Tuning a nanobody against a plant methyltransferase domain protein

The target is a methyltransferase type 11 domain-containing protein from Mesangiospermae.

Target sequence: MSAPAMAKLLLVSVLETLGWRPSCLVAEHYEKVVGTDVSEDQLKLARPHPRIRYLYTPESITDDELVALIGGENSADLVTVAQAVHWFDLPKFYSNVTRLLRKPGGVIAVWGYNQIEVSPIFDPIMDRFHGTIVSHWHPKIQYVFDGYKTLPFPFESVGLGSEGKPILLDIPKKLSFEGFLKLLRSWSAVTTAKDQGVDLLSDGVVKEFERAWGGPGLVRSVVYKVFMIAGKVKL

Starting nanobody, numbered sequentially rather than by an antibody scheme: QVQLQESGGGLVQAGGSLRLSCAASGSDFSRLRIGWYRQAPGKQREFVAISNSYSTSYAGSVKGRFTISRDNAKNTVYLQMNSLEPEDTAVYYCNVESTSGDYWGQGTQVTVSA

Predicted structure:
């Protein structure tokens, strides 16, 4: 028995959100994984895996095309969205998820983070950086800032959070300083500011982070303060 | 290991203001995810406001009227409530989120008369 019989399809909507490869981690537990993104560039960065099929899902795709492309009605055992669901057209997305999820028993799980813990010396510097960039975020980031407490989530609880009541998870990860910088560069506030000619990660800012990190070659154990809601289709 | 004590509730006329306080002890206060919930009679407890170390967030029904703030020197979180409406009548609870379970204060009553 090399694969779980009950888990057939996982949808991962945003790849490499936390500097992780979540599709590769979950592939050990699912017979088949479909990873989707609206960005072909993000899909090109995805790590190949024999159980993972990566699909480009342009914004122009129709709902019927999207559902068919992923695997059809009632095809998904788990849909997961990492650090991305707050950007979506939520009624439309949830309608598509409802179509895709196996009934009964298919689960959607959405999660994100708004804080990491590195060290007592580093963390205040990170907090100040967060404060300086708050104005560069899109208003939809407010869902992330409140830890998904105001996120619409019209699914029945499965004991892992519910609408208005996310659960909190501490997720440890080994992170290089280069990995930390890549994480910050992936934030939409940083890319938006750069498109407007403002480099939020100036040399001075990076050097302040580097000193507090303990040097550019140090790998640290950091903790992501993750919030999550999971649910199933209401019958 | 967090202990929470609310104060500042009371009776106020519509349009008035109140300031709630929540004193916290037992951990690194500055990084706590600490906030306010409320529960009106016959209703479920609902989110009001939360502060993390760099930002604040509000329920839509209180945005622009309520302000959450923190005083790290006093290990205290405040909820400044302005332009109060009868619909704001509830028991207000301080909350700290934890992976081992949430910590709750015992609540403070806010009553807004017409």

Every structure and binding effect described here is a computed prediction, not a measurement.

The first step is R31S, in the binder's CDR1. The arginine lies against target Q115, hydrogen-bonds to the backbone of I116 and forms salt bridges with D123 and D127. Is the mutation affinity-enhancing, affinity-reducing or neutral?

Prediction: Strongly affinity-reducing. The variant has no reliable bound position, so R31 stays. Serine probably lacks both the reach and the charge to engage those aspartates.

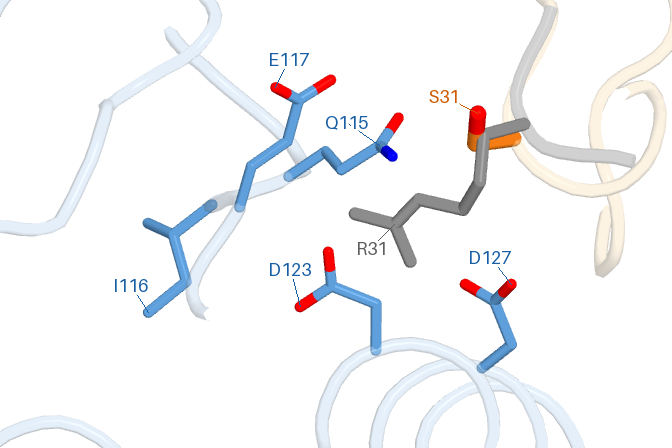
R31S beside target Q115, I116, D123 and D127, with the old side chain gray, the new one orange and target residues blue. Only one of the repeated predictions is pictured each time, with dashes for its possible hydrogen bonds; only those that persist from model to model count as bonds in the text.

Next come E97L and T99A, together in CDR3. Binder E97 forms a salt bridge with target K149 and touches L168, while binder T99 rests on the target strand from L168 to D170. Is the pair favorable or unfavorable for binding?

Prediction: Very unfavorable. No convincing complex emerges, and the pair is dropped. Losing the salt bridge is a plausible cause, but the two effects cannot be separated.

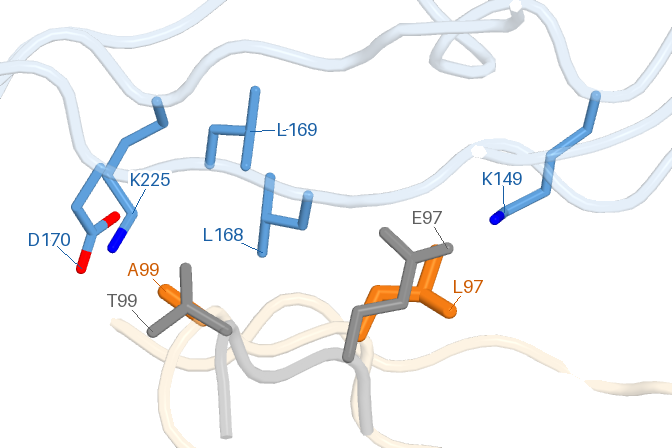
E97L and T99A overlaid on the earlier pose, near target K149, L168, L169 and D170.

In the binder's CDR2, Y54 sits against target H130 and F145 and hydrogen-bonds to the backbone of N114. Is Y54Q worth pursuing for binding?

Prediction: No, it is expected to bind far worse. Its placement becomes uncertain, and the starting design stands. Glutamine can still form hydrogen bonds, but is probably too polar to replace a ring against these aromatic side chains.

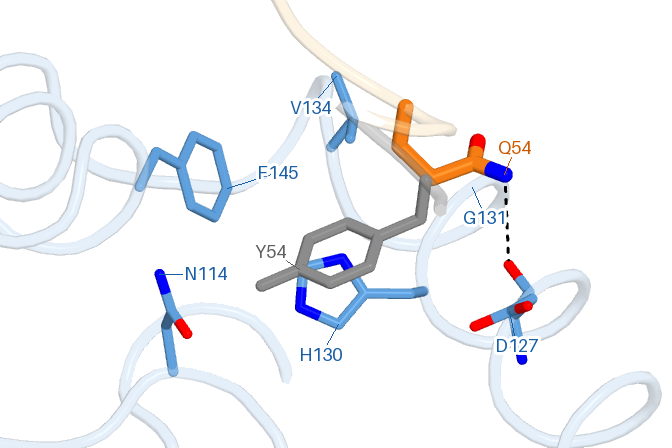
Y54Q with target N114, H130 and F145.

This step combines S57Y and T99F. Binder S57 hydrogen-bonds to target Q142 and the backbone of D146, while binder T99 lies along target L168 to D170. Could these mutations cost the binder some of its grip?

Prediction: Yes, the modelled grip loosens sharply. There is no dependable pose, and neither mutation is kept. One or both aromatic rings may be too large for the available space.

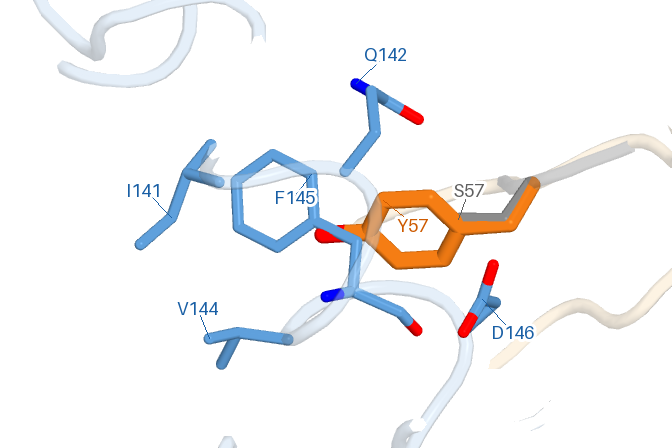
S57Y overlaid on the earlier pose, near target Q142, F145 and D146.

Binder S98, in CDR3, only grazes target L168. Does S98K make the binder stickier?

Prediction: Yes, it is computed to be stickier, and this becomes the best design so far. The lysine also just grazes L168. Nearby, binder T99 gains a hydrogen bond to target D170 while easing off L168 and L169, and binder I50 loses contact with target K149. A positive charge near the acidic D170 may help, though the lysine's own contacts do not explain the gain.

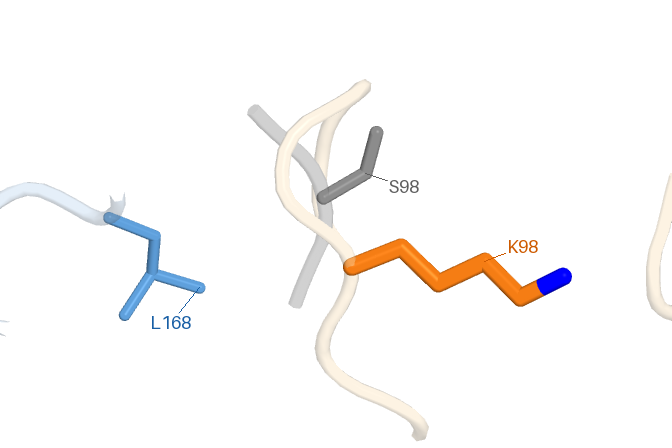
S98K beside target L168.

Now T56A and S57R arrive together in CDR2. Binder T56 brushes target Q142, while binder S57 hydrogen-bonds to that glutamine and rests on target D146. Is binding better, worse or the same compared with the best design so far?

Prediction: Much worse. The variant finds no settled position and is set aside. Arginine may crowd a site that suits serine, but either mutation could be responsible.

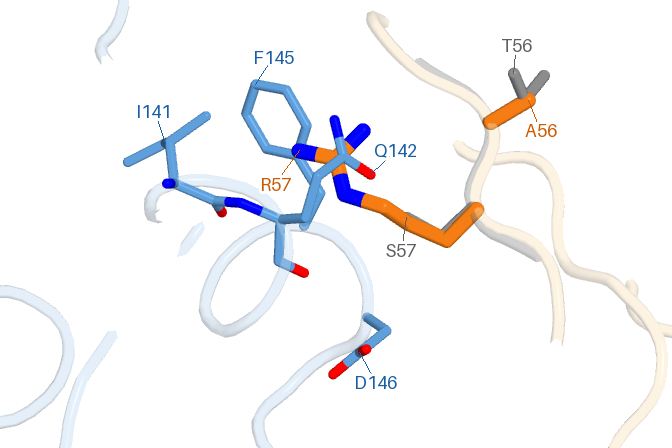
T56A and S57R overlaid on the earlier pose, near target Q142, F145 and D146.

Binder R33, in CDR1, makes only glancing contact with target N114, F145, D146 and G147. Does R33I enhance affinity, reduce it or leave it alone?

Prediction: It greatly reduces computed affinity. No clear binding arrangement remains, and R33 is retained. Such light contacts hardly explain the loss, although the arginine's charge may complement the nearby target D146.

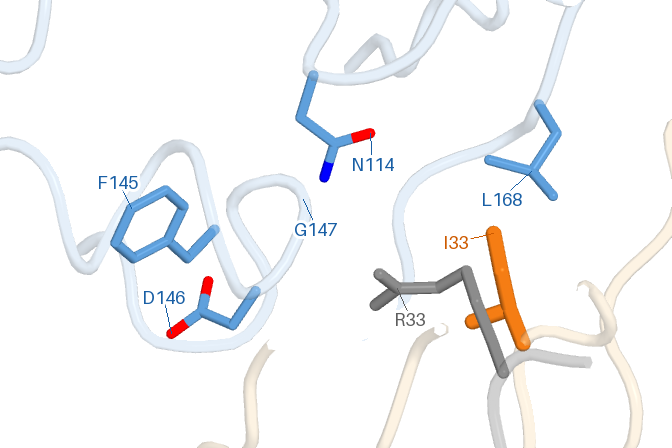
R33I with target N114, F145, D146 and G147.

Y54I replaces the binder tyrosine that leans on target H130 and F145 and hydrogen-bonds to the N114 backbone. Is it favorable or unfavorable for binding?

Prediction: Favorable, and Y54I joins S98K in the best design so far. Isoleucine nestles against target N114, H130 and F145 without the hydrogen bond. Binder I50 regains target K149, binder S53 switches its hydrogen bond from target D127 to Q115, and binder E97 adds a salt bridge to target K165. Taken with Y54Q, this suggests that nonpolar packing matters more at position 54 than hydrogen bonding.

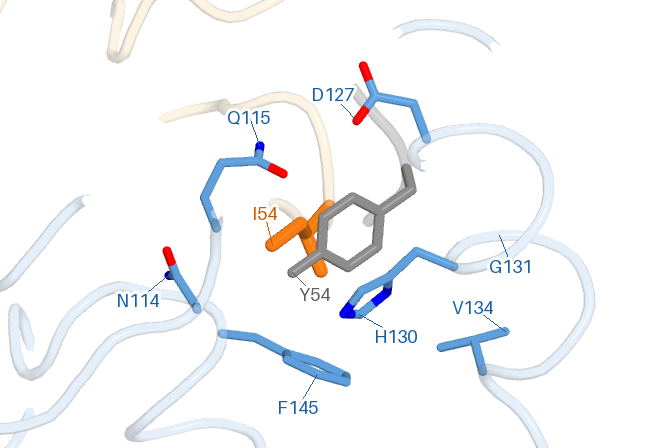
Y54I with target N114, Q115, D127, H130 and F145.

The next pair is S55F and T99R. Binder S55 touches target F145, and binder T99 sits along target L168 to D170, hydrogen-bonding to the aspartate. Is this variant worth pursuing?

Prediction: No, it should bind far worse. It cannot be placed reliably and is not carried forward. Both mutations add considerable bulk at close contacts, so crowding at either could be the cause.

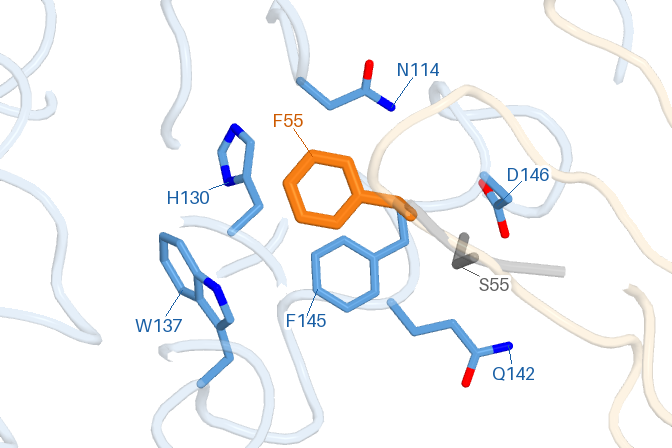
S55F with target H130, W137, Q142 and F145.

R31H returns to the binder arginine that hydrogen-bonds to target Q115 and the I116 backbone and pairs with D123 and D127. Could histidine cost the binder some grip?

Prediction: Yes, the computed grip loosens greatly. The pose is no longer well defined, so R31 stays. Histidine is shorter and mostly uncharged at neutral pH, so, like serine, it probably cannot sustain the salt bridges.

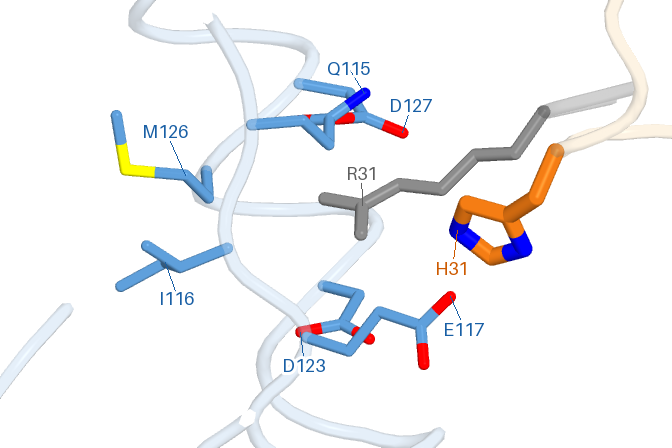
R31H overlaid on the earlier pose, near target Q115, I116, D123 and D127.

S57R now comes alone, replacing a binder serine that hydrogen-bonds to target Q142 and D146. Does it make the binder stickier?

Prediction: No, it is modelled as far less sticky, with no trustworthy pose, and S57 remains. Arginine is therefore damaging even without T56A. A positive charge beside target D146 looks appealing, but the site appears to need a small hydrogen-bonding side chain, which also fits the step containing S57Y.

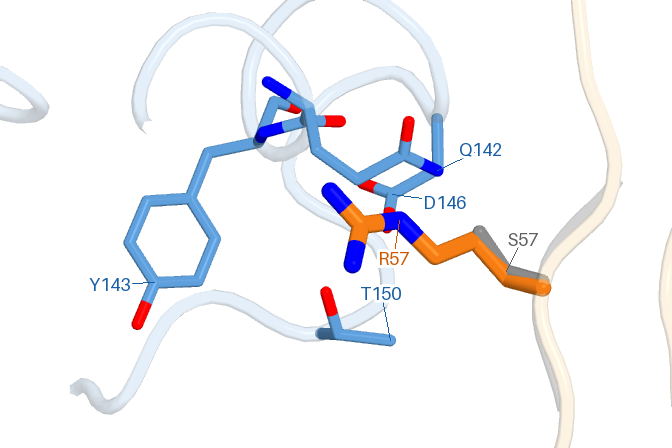
S57R overlaid on the earlier pose, near target Q142, Y143, D146 and T150.

K98Q swaps out the binder lysine that skims target L168. Is binding better, worse or the same compared with the best design so far?

Prediction: Worse, so K98 is kept. Glutamine skims L168 too, leaving no contact change to explain the result. Lysine has now outperformed both neutral residues, serine and glutamine, which hints at a longer-range benefit from its charge.

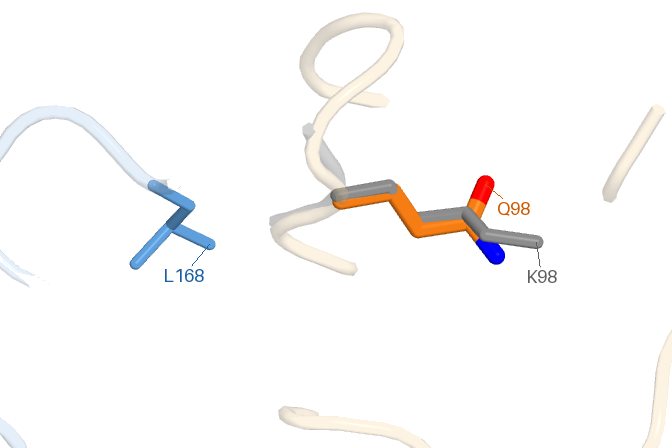
K98Q beside target L168.

R33D and N52Q alter two binder residues that now hydrogen-bond to the target's backbone, R33 at D146 and N52 at F145. Is the combination affinity-enhancing, affinity-reducing or neutral?

Prediction: Strongly affinity-reducing. No credible complex forms, and both are discarded. Aspartate could repel target D146, and the longer glutamine could misalign a hydrogen bond, but their shares of the loss are unknown.

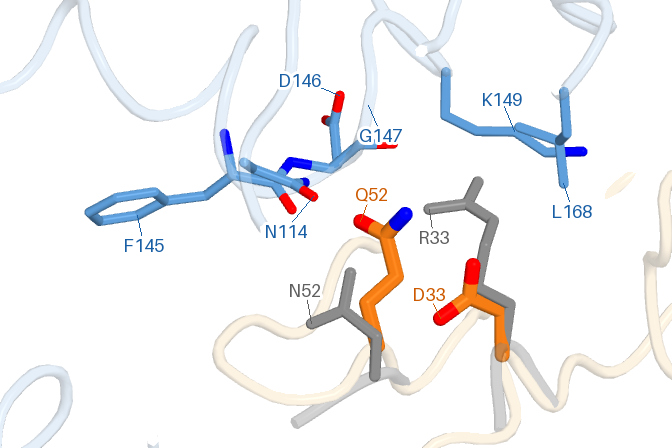
R33D and N52Q overlaid on the earlier pose, near target F145, D146 and G147.

Another step pairs D28P with S55A. Binder D28, in CDR1, has no lasting contact with the target, while binder S55 lies against target F145. Is this favorable or unfavorable for binding?

Prediction: Favorable, and both enter the best design so far. A55 still meets target F145, and P28 makes no consistent contact. Proline might stiffen CDR1 or remove an unhelpful negative charge, and alanine might suit the phenyl ring. This step alone cannot tell these apart.

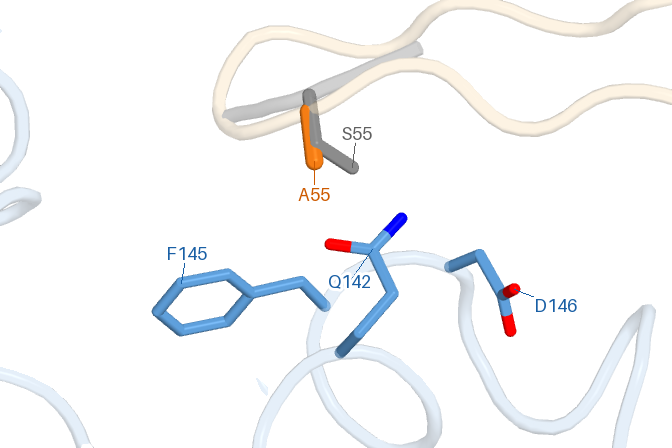
S55A with target Q142, F145 and D146.

A55S turns the binder alanine against target F145 back into serine, leaving P28 in place. Is this variant worth pursuing?

Prediction: Not for binding, which is expected to be about the same, so A55 stays. Serine touches F145 much as alanine does. The previous gain therefore seems to come mainly from D28P, presumably through an indirect effect.

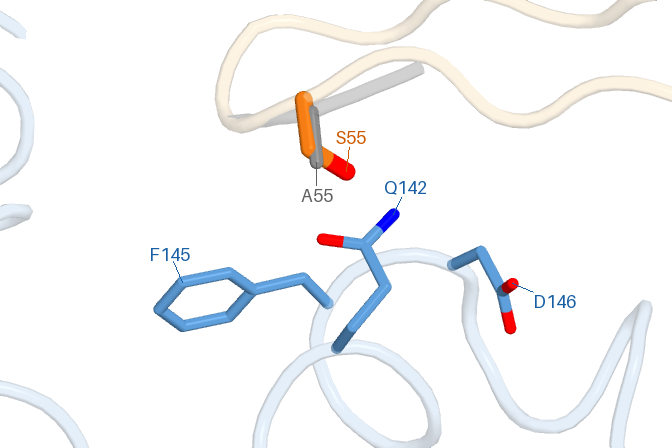
A55S with target Q142, F145 and D146.

Binder S53, in CDR2, hydrogen-bonds to target Q115. Could S53K cost the binder some of its grip?

Prediction: Yes, the modelled grip loosens, and S53 is retained. Lysine lies against target Q115 and D127, forms a salt bridge with D127 and hydrogen-bonds to H130. These contacts may not repay the lost bond to Q115 and the cost of shedding water, especially as binder R31 already pairs with target D127.

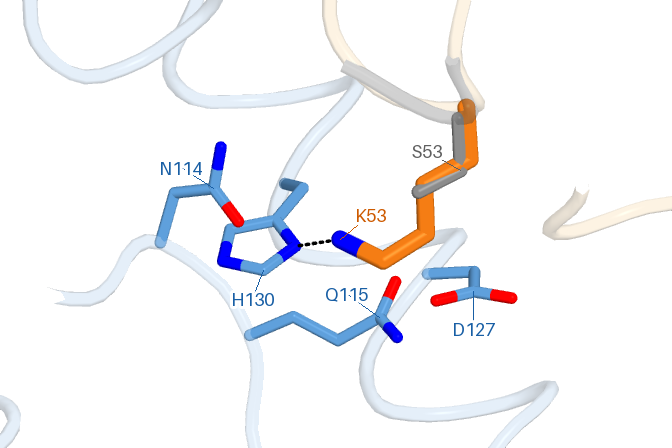
S53K with target N114, Q115, D127 and H130.

The best design overall carries D28P, Y54I, S55A and S98K. It has a confidently modelled interface and is predicted to bind far better than the start.

Final sequence: QVQLQESGGGLVQAGGSLRLSCAASGSPFSRLRIGWYRQAPGKQREFVAISNSIATSYAGSVKGRFTISRDNAKNTVYLQMNSLEPEDTAVYYCNVEKTSGDYWGQGTQVTVSA

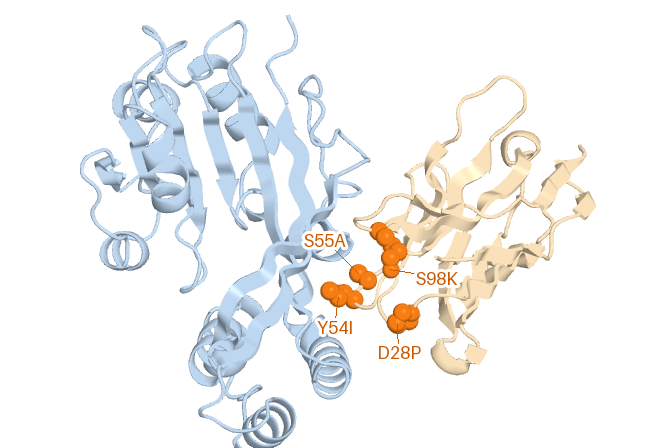
The final complex, with the target pale blue, the binder pale orange and the side chains that differ from the start as orange spheres.

So what does this target want from a binder? The predictions favor a long, positive arginine at binder position 31, facing target D123 and D127, and a nonpolar side chain at 54 against target H130 and F145, with isoleucine the best of those tried. Around it they favor small binder residues: serine at 53 for target Q115, serine at 57 for target Q142 and D146, and alanine or serine at 55.

They also favor keeping binder R33 by the backbone of target D146. Binder N52 bonds to the backbone of target F145, E97 pairs with target K149 and K165, and T99 meets target L168 and D170, though these binder positions were changed only in double mutations. Away from the close contacts, lysine at 98 and probably proline at 28 help the binder.

The predictions argue against removing either CDR1 arginine, putting a polar amide at 54, or adding bulk to the small CDR2 residues, even where a new salt bridge looks within reach.